Designing a minibinder for an asterid nucleotide-diphospho-sugar transferase

The target is a nucleotide-diphospho-sugar transferase from asterids, possibly one domain of it: MYRDELETALDGASMANKTVIITIVNRAYTEGDKPMLDIFLDGFWLGENTRQLTNHLLVVAVDQTAFERCRFLRLHCYWLKTEGKDFANEKTFMSKDFIKMMWKRTHFLGDVLRRGYNFVFTVSQF

The starting minibinder is: PPRRELPLLPLLVYVVRPEVEDGEPIPRVELYHVIRRYDDGSVDARTAEVRARRSPDPEEGTRRLWDAMTEAERLVAEGGPIVNIPAAN

Modelled complex:
């Protein structure tokens, strides 16, 4: 169902304690992104073997290319629509687009919290 | 022998941990700004911590989270503590 698509992704990715690792990606992400996340999380979150962390990673794609890449890698994927009109409307200046994107991402994270999940959220450039 | 520093793109990691105060969940926002990465896999990160009370109102909940994340970013920018996060095996 359309309304439950995020819940399905969150449930599929969550740990037993309802914690989800979230990263938000665009098409600049490639296969290299996981090593950076693994390095950071291993030292701070789990303390040991982090190879299985991808089972609890939800990749939130902000464009079609990133979403298709996520699906190809067989990760947990959710396509966050960044108001398709905003992307299709290139009249919005970069500072306004940046603030709208940041608010959209924060609202998404708030929605994850409202659904009863805790999360580790990373902001990797590109 | 000093570890060799590797090129690094800035990475912000927000950890929202469940906390309980007065019987109510109060998520705690922790920010880690990775400022150095080394060839042994370890990183240095500047950290900050801010509380973000939940709200049943989605707009207010988003605003509180935004405010907490923004405050954590400001604290890190002002020179919060640096921790070393060791490499994974």
């Amino acid at each position: 169902m359309y309304r439950d698509e995020l819940e399905t992704a969150l449930d599929g990715a969550s740990m037993a304690n309802k914690t989800v690792i979230i990263t938000i990606v665009n098409r600049a992400y490639t296969e290299g992104d996981k090593p950076m996340l693994d390095i950071f999380l291993d030292g701070f979150w789990l303390g040991e073997n982090t190879r299985q962390l991808t089972n609890h990673l939800l990749v939130v794609a902000v464009d079609q290319t990133a979403f298709e890449r996520c699906r190809f890698l067989r990760l947990h994927c959710y396509w966050l629509k960044t108001e398709g009109k905003d992307f299709a409307n290139e009249k919005t200046f970069m500072s306004k687009d940046f603030i709208k994107m940041m608010w959209k991402r924060t609202h998404f994270l708030g929605d994850v919290l409202r659904r009863g999940y805790n999360f580790v959220f990373t902001v990797s450039q590109f | 022998p000093p570890r060799r520093e590797l090129p690094l793109l800035p990475l912000l990691v927000y950890v929202v941990r469940p906390e309980v105060e007065d019987g109510e969940p109060i998520p705690r926002v922790e920010l880690y700004h990775v400022i150095r990465r080394y060839d042994d896999g370890s990183v240095d990160a500047r950290t900050a911590e801010v509380r973000a009370r939940r709200s049943p109102d989605p707009e207010e909940g988003t605003r509180r989270l935004w405010d907490a994340m923004t405050e954590a970013e400001r604290l890190v920018a002002e020179g919060g503590p640096i921790v070393n996060i060791p490499a994974a095996n």

Every structure and binding effect described here is predicted by computation rather than measured.

1. Does L9S+M69Q raise binding over the starting design, our first reference? It doesn't; predicted binding falls, and no reliable pose emerges. The binder's loop residue L9 only grazes target F126, but M69, in its first helix, rests against target L109 and F121. A polar glutamine may suit that oily patch poorly, though the two changes can't be separated.

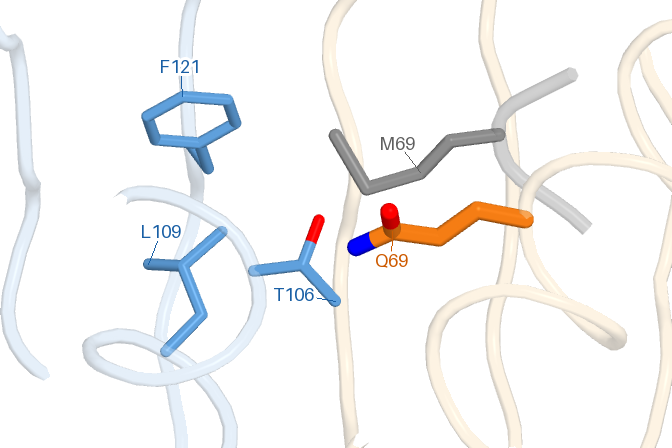
M69Q near target T106, L109 and F121, with the old side chain gray, the new one orange and target residues blue. Only one of the repeated predictions is pictured each time, with dashes for its possible hydrogen bonds; a bond that most other predictions lack is treated as absent in the text.

2. Does R54I+L65Y+W66L leave affinity intact? No, predicted affinity drops sharply, and the binder has no convincing placement. In the reference, loop residue R54 hydrogen-bonds to the backbone of target L113, while helix residues L65 and W66 together cover target M102, W103, T106, L109 and L113. Isoleucine can't make that side-chain bond, tyrosine may crowd the interface, and leucine offers less surface than tryptophan.

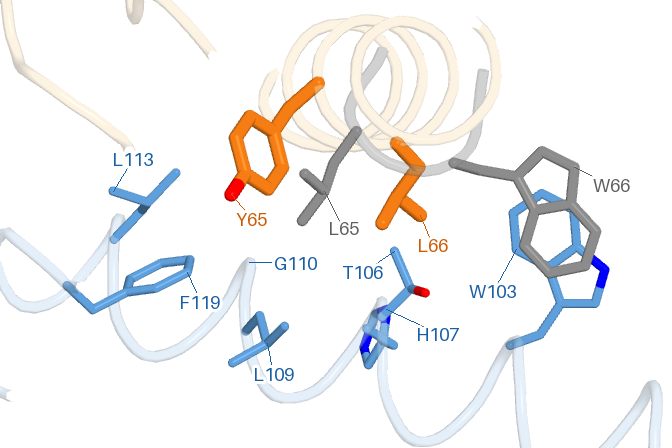
L65Y and W66L beside target W103, T106, L109 and L113.

3. With V16T+R37M+L65V, does the binder become less sticky? Yes, far less in the prediction, with no trustworthy pose. V16, in the binder's first strand, nestles against target L113 and F119, while R37, in the second, has no stable partner. Threonine brings a hydroxyl to a greasy spot and valine shortens helix position 65, so either could weaken the packing around target L113.

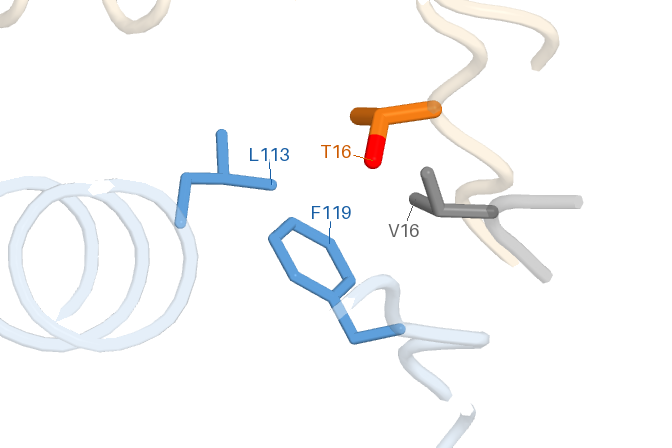
V16T next to target L113 and F119.

4. Is P18Q+E30D likely to strengthen binding? Yes, the predicted gain is large, and this becomes the reference. P18, in the first strand, simply leans on target N118. Glutamine makes a backbone hydrogen bond with N118, lies against target L113 and bonds to its backbone, which the binder's R54 stops doing. Position 30 has no lasting target contact either way, so Q18 is the likelier cause.

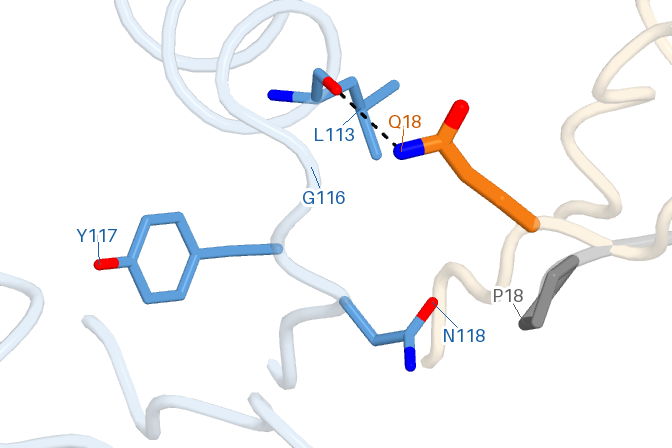
P18Q with target L113, G116, Y117 and N118, the old binder overlaid on the new pose.

5. Does the D30E+I35V+A88P variant lose affinity? No, it gains predicted affinity and becomes the reference, with the original E30 restored. Second-strand positions 30 and 35 make no steady contact with the target. In a binder loop, A88 only brushes target N49, whereas proline settles against T50. The binder's T62 also gains a hydrogen bond to target H107. Proline may steady the loop, but no single change can take the credit.

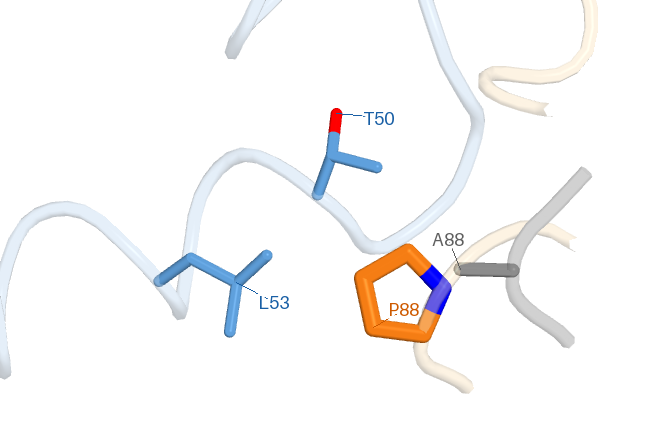
A88P near target T50 and L53.

6. Does L12F+Y14M+Q18G raise binding? It doesn't; predicted binding falls steeply and the pose shifts. First-strand positions 12 and 14 keep their backbone bonds to target V123 and F121, but glycine has no side chain to reach target L113. The binder's M69 also leaves F121, and its T62–H107 and P88–T50 contacts with the target disappear. Strand pairing alone seems too little to hold the binder in place.

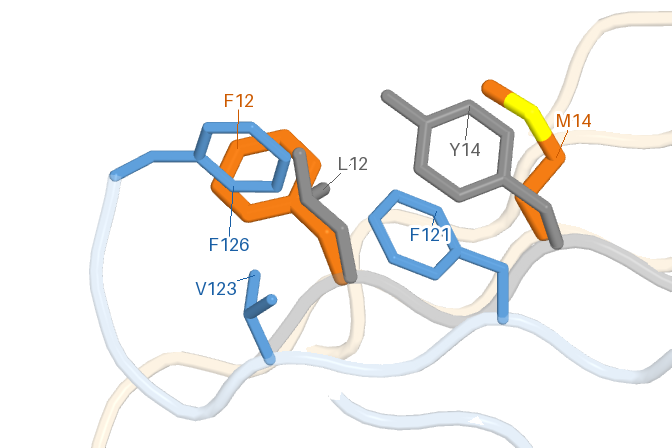
L12F and Y14M alongside target F121, V123 and F126.

7. Does V13N+V16Q+H33S leave affinity intact? No, predicted affinity drops a long way, and no dependable pose is found. The binder's V13 sits on target T122 and V16 on L113 and F119, while H33 has no regular target contact. Valine favors strands and buries well, so two polar replacements could undermine both the strand and its packing.

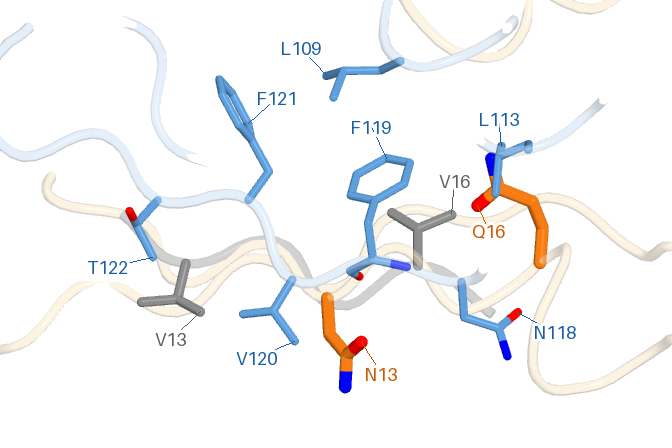
V16Q and V13N near target L113, F119 and T122, the variant overlaid on the earlier design's pose.

8. Does L12I+Y14I make the binder less sticky? Yes, it is predicted to be less sticky. Both strand positions keep their backbone bonds, I14 still meets target F121, and I12 adds contact with target Q125. Elsewhere, the binder's M69 loses target L109, and the T62–H107 and P88–T50 contacts go. Tyrosine's broad ring may support neighboring packing in a way isoleucine can't.

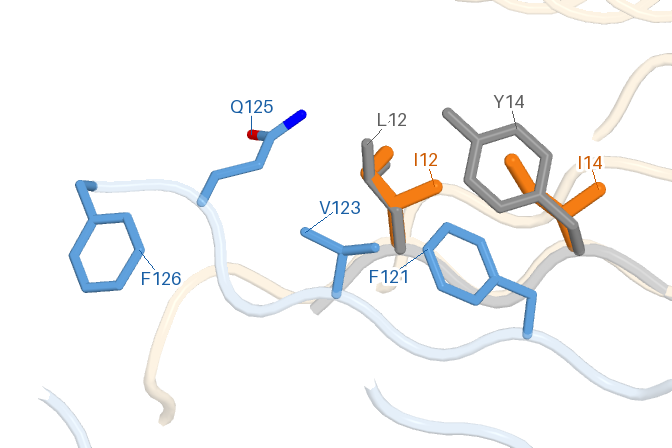
L12I and Y14I beside target F121, V123, Q125 and F126.

9. Is V34I likely to strengthen binding? No, it is predicted to be about neutral, so the reference stays. The longer side chain lets this second-strand position reach target W45, but the binder's P88 comes away from target T50. An extra hydrophobic contact here brings no clear net benefit.

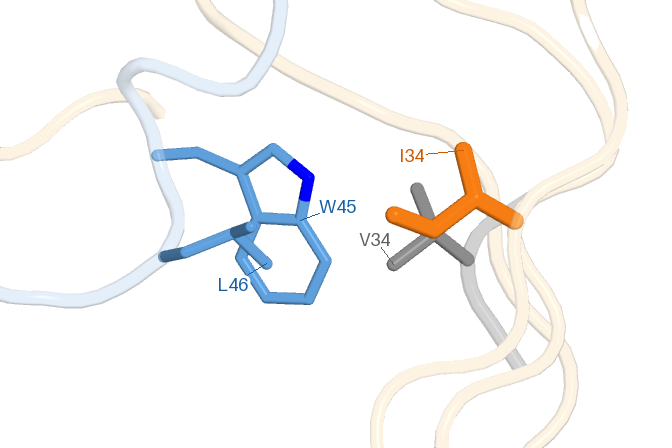
V34I near target W45 and L46.

10. Does the D39E variant lose affinity? No, predicted affinity is preserved, and the reference is unchanged. The binder's loop aspartate skims target L46 and G47, and glutamate skims only L46. The P88–T50 contact lapses again. Keeping the same charge at such a peripheral position seems to matter little.

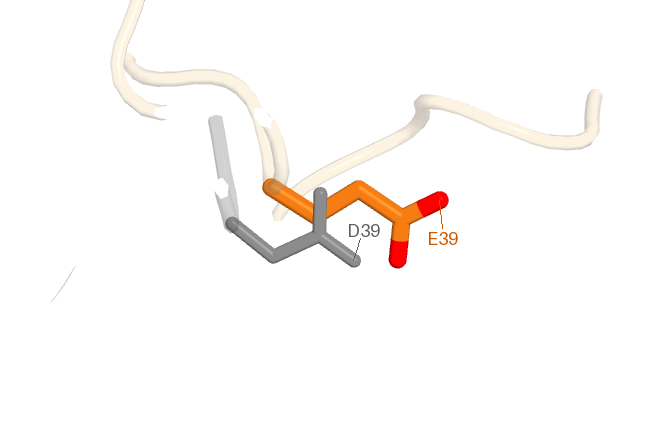
D39E, with no target residue close enough to be drawn.

11. Does L9F+Q18N raise binding? It doesn't; predicted binding is flat, and neither change is kept. Loop position 9 trades target M36 for S124. Asparagine at 18 no longer packs against target L113, but hydrogen-bonds to the backbones of L113 and Y117 and keeps the link to N118. The shorter amide appears to be a fair substitute, and losing the T62–H107 bond has no evident cost.

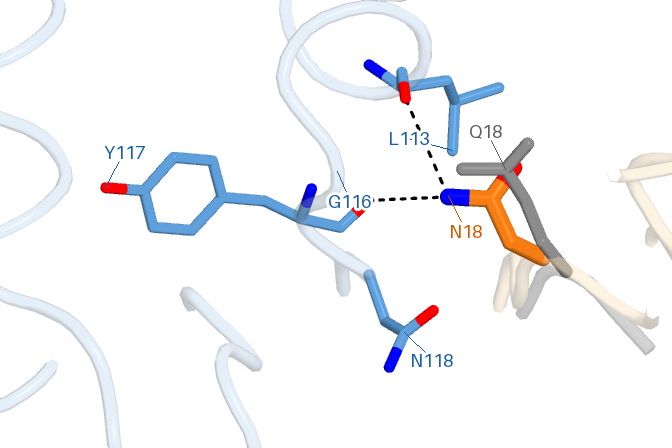
Q18N among target L113, G116, Y117 and N118.

12. Does T62V+P88L leave affinity intact? No, predicted affinity drops. In the binder's helix, valine still touches target W103, T106 and H107, but lacks the hydroxyl to bond with H107. L88 loses the loop's hold on the target, and the binder's P58 stops packing against target R114. New hydrogen bonds from binder R37 and E59, to the target's G43 backbone and H107 respectively, evidently don't compensate.

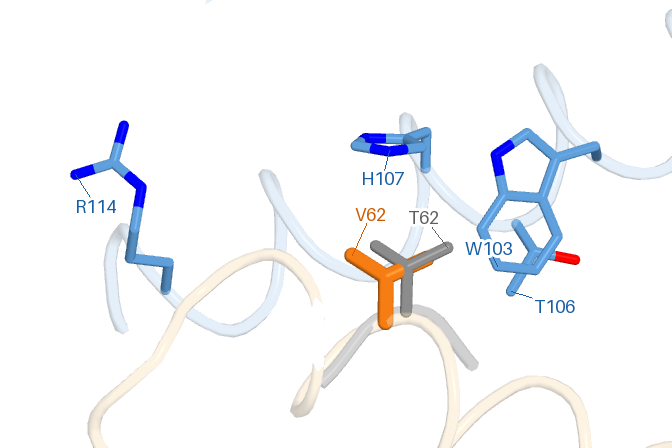
T62V with target W103, T106, H107 and R114.

13. With L9M+Y14L, does the binder become less sticky? Yes, the prediction has it binding less well. Loop position 9 lets go of target M36, while L14 keeps its backbone bond and packing with target F121. The binder's M69 loses both L109 and F121, and P58 slips off R114. Every variant replacing Y14 has disturbed M69, hinting that the ring helps seat the helix, though it is never changed alone.

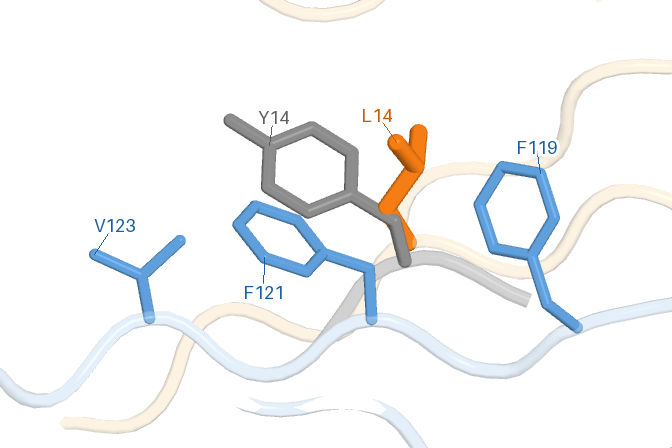
Y14L beside target F119, F121 and V123.

14. Is L9F on its own likely to strengthen binding? No, it looks neutral in the prediction and isn't kept. The binder's loop side chain moves from target M36 to I39, one hydrophobic partner for another, and the T62–H107 bond drops out. This also suggests that L9F wasn't masking a large effect of Q18N in round 11.

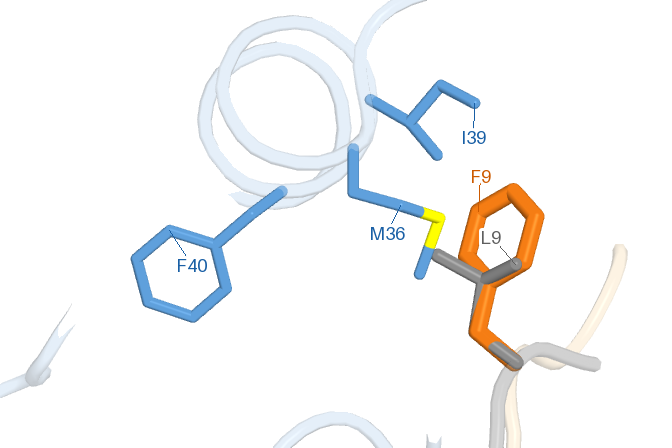
L9F near target M36, I39 and F40.

15. Does the V15S+V16M+P58D variant lose affinity? Yes, predicted affinity is lost. On the binder's strand, serine gives up valine's snug contact with target V120, while M16 retains L113 and F119. In the helix, D58 replaces proline's contacts with a salt bridge to target R114 and a hydrogen bond to H107. The Q18–N118, T62–H107 and L65–L113 contacts vanish, so the new charge pairing seems unable to offset a looser fit.

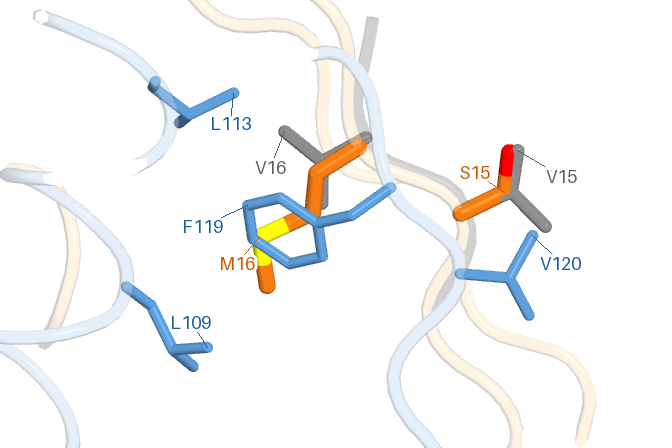
V16M and V15S with target L109, L113, F119 and V120.

16. Does R17E+Q18N+W66E raise binding? It doesn't; predicted binding is much lower. Strand position 17 still rests on target N118, and N18 bonds to Y117 and N118 but misses L113. Glutamate at helix position 66 keeps only target T106, abandoning M102 and W103, and the T62–H107 and P88–T50 contacts also go. Since Q18N was tolerated earlier, putting a charge in place of the large tryptophan ring is the leading suspect.

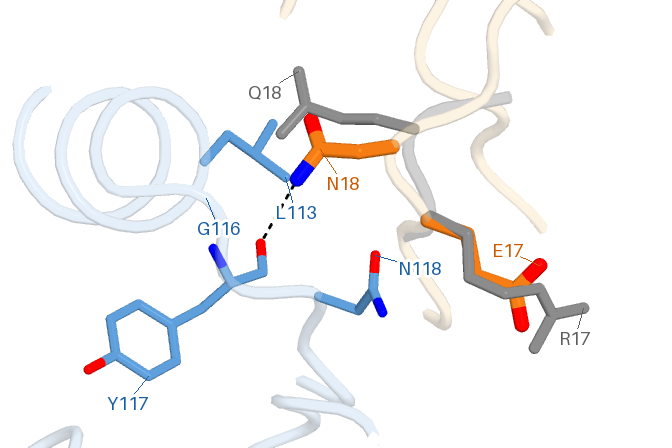
Q18N and R17E near target L113, G116, Y117 and N118.

17. Does L65I leave affinity intact? No, this single change causes a large predicted drop. Isoleucine keeps target T106 and L113 but loses L109, while the binder's M69 parts from F121 and P88 from T50. The two side chains are the same size, so shape is the probable issue: isoleucine branches nearer the backbone, which suits a helix less well and may spoil the fit.

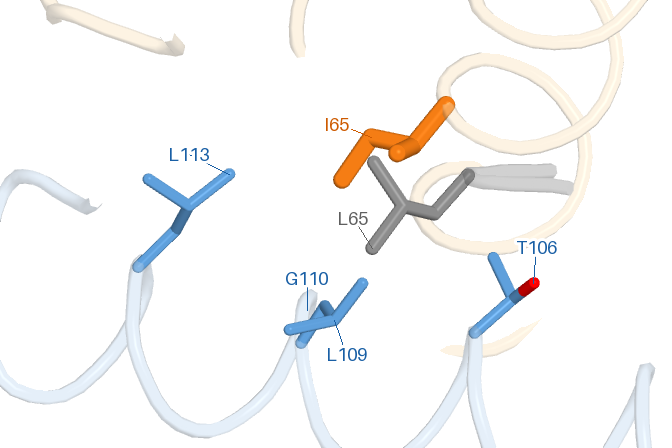
L65I against target T106, L109, G110 and L113.

18. Does P27L make the binder less sticky? No, it is predicted to become stickier, and it takes over as the reference. Proline in the second strand rests on target L113, whereas leucine hardly reaches it, and the binder's T62–H107 bond and R63–W103 and P88–T50 contacts are lost. The contacts don't explain the gain. Leucine may simply suit the binder's own strand better.

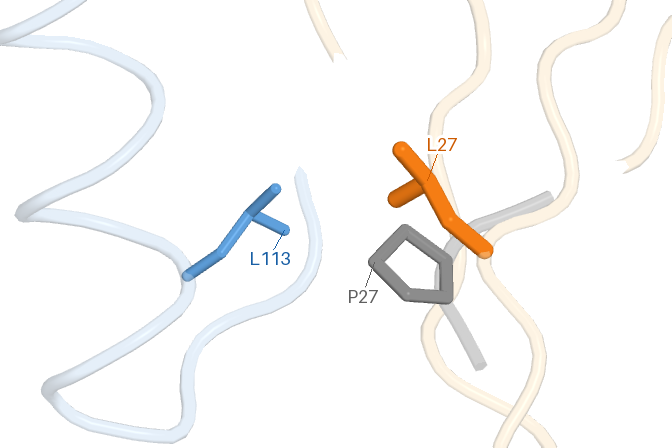
P27L near target L113.

The best design overall comes from round 18 and carries P18Q+P27L+I35V+A88P. It has a confidently modelled interface and is predicted to bind far better than the start: PPRRELPLLPLLVYVVRQEVEDGEPILRVELYHVVRRYDDGSVDARTAEVRARRSPDPEEGTRRLWDAMTEAERLVAEGGPIVNIPAPN

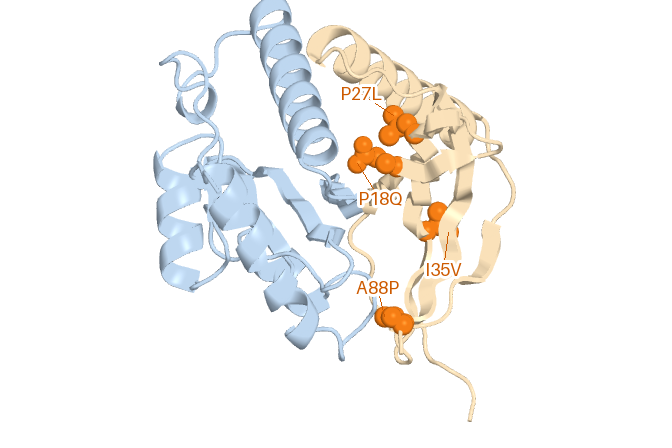
The whole final complex, with the target pale blue, the binder pale orange and side chains that differ from the start as orange spheres.

The predictions favor a binder that pairs a strand with the target and lays a helix beside it. Binder positions 12, 14 and 16 make backbone bonds to target V123, F121 and F119. The favored side chains are valines at 13, 15 and 16 and tyrosine at 14, though the evidence comes from combined changes. At 18, glutamine or asparagine can reach the backbone around target L113.

On the helix, the predictions favor leucine specifically at 65, against target T106, L109 and L113. They also favor a large aromatic at 66 over M102 and W103, and hydrophobic methionine at 69 against L109 and F121. P58 and T62 complete that face, although the T62 hydrogen bond looks dispensable. Away from the core, leucine is preferred to proline at 27, while positions 9, 34 and 39 tolerate similar side chains.

The changes to avoid, by these predictions, are polar or charged residues on the hydrophobic strand and helix faces, isoleucine or valine at 65, and a position 18 stripped of its amide.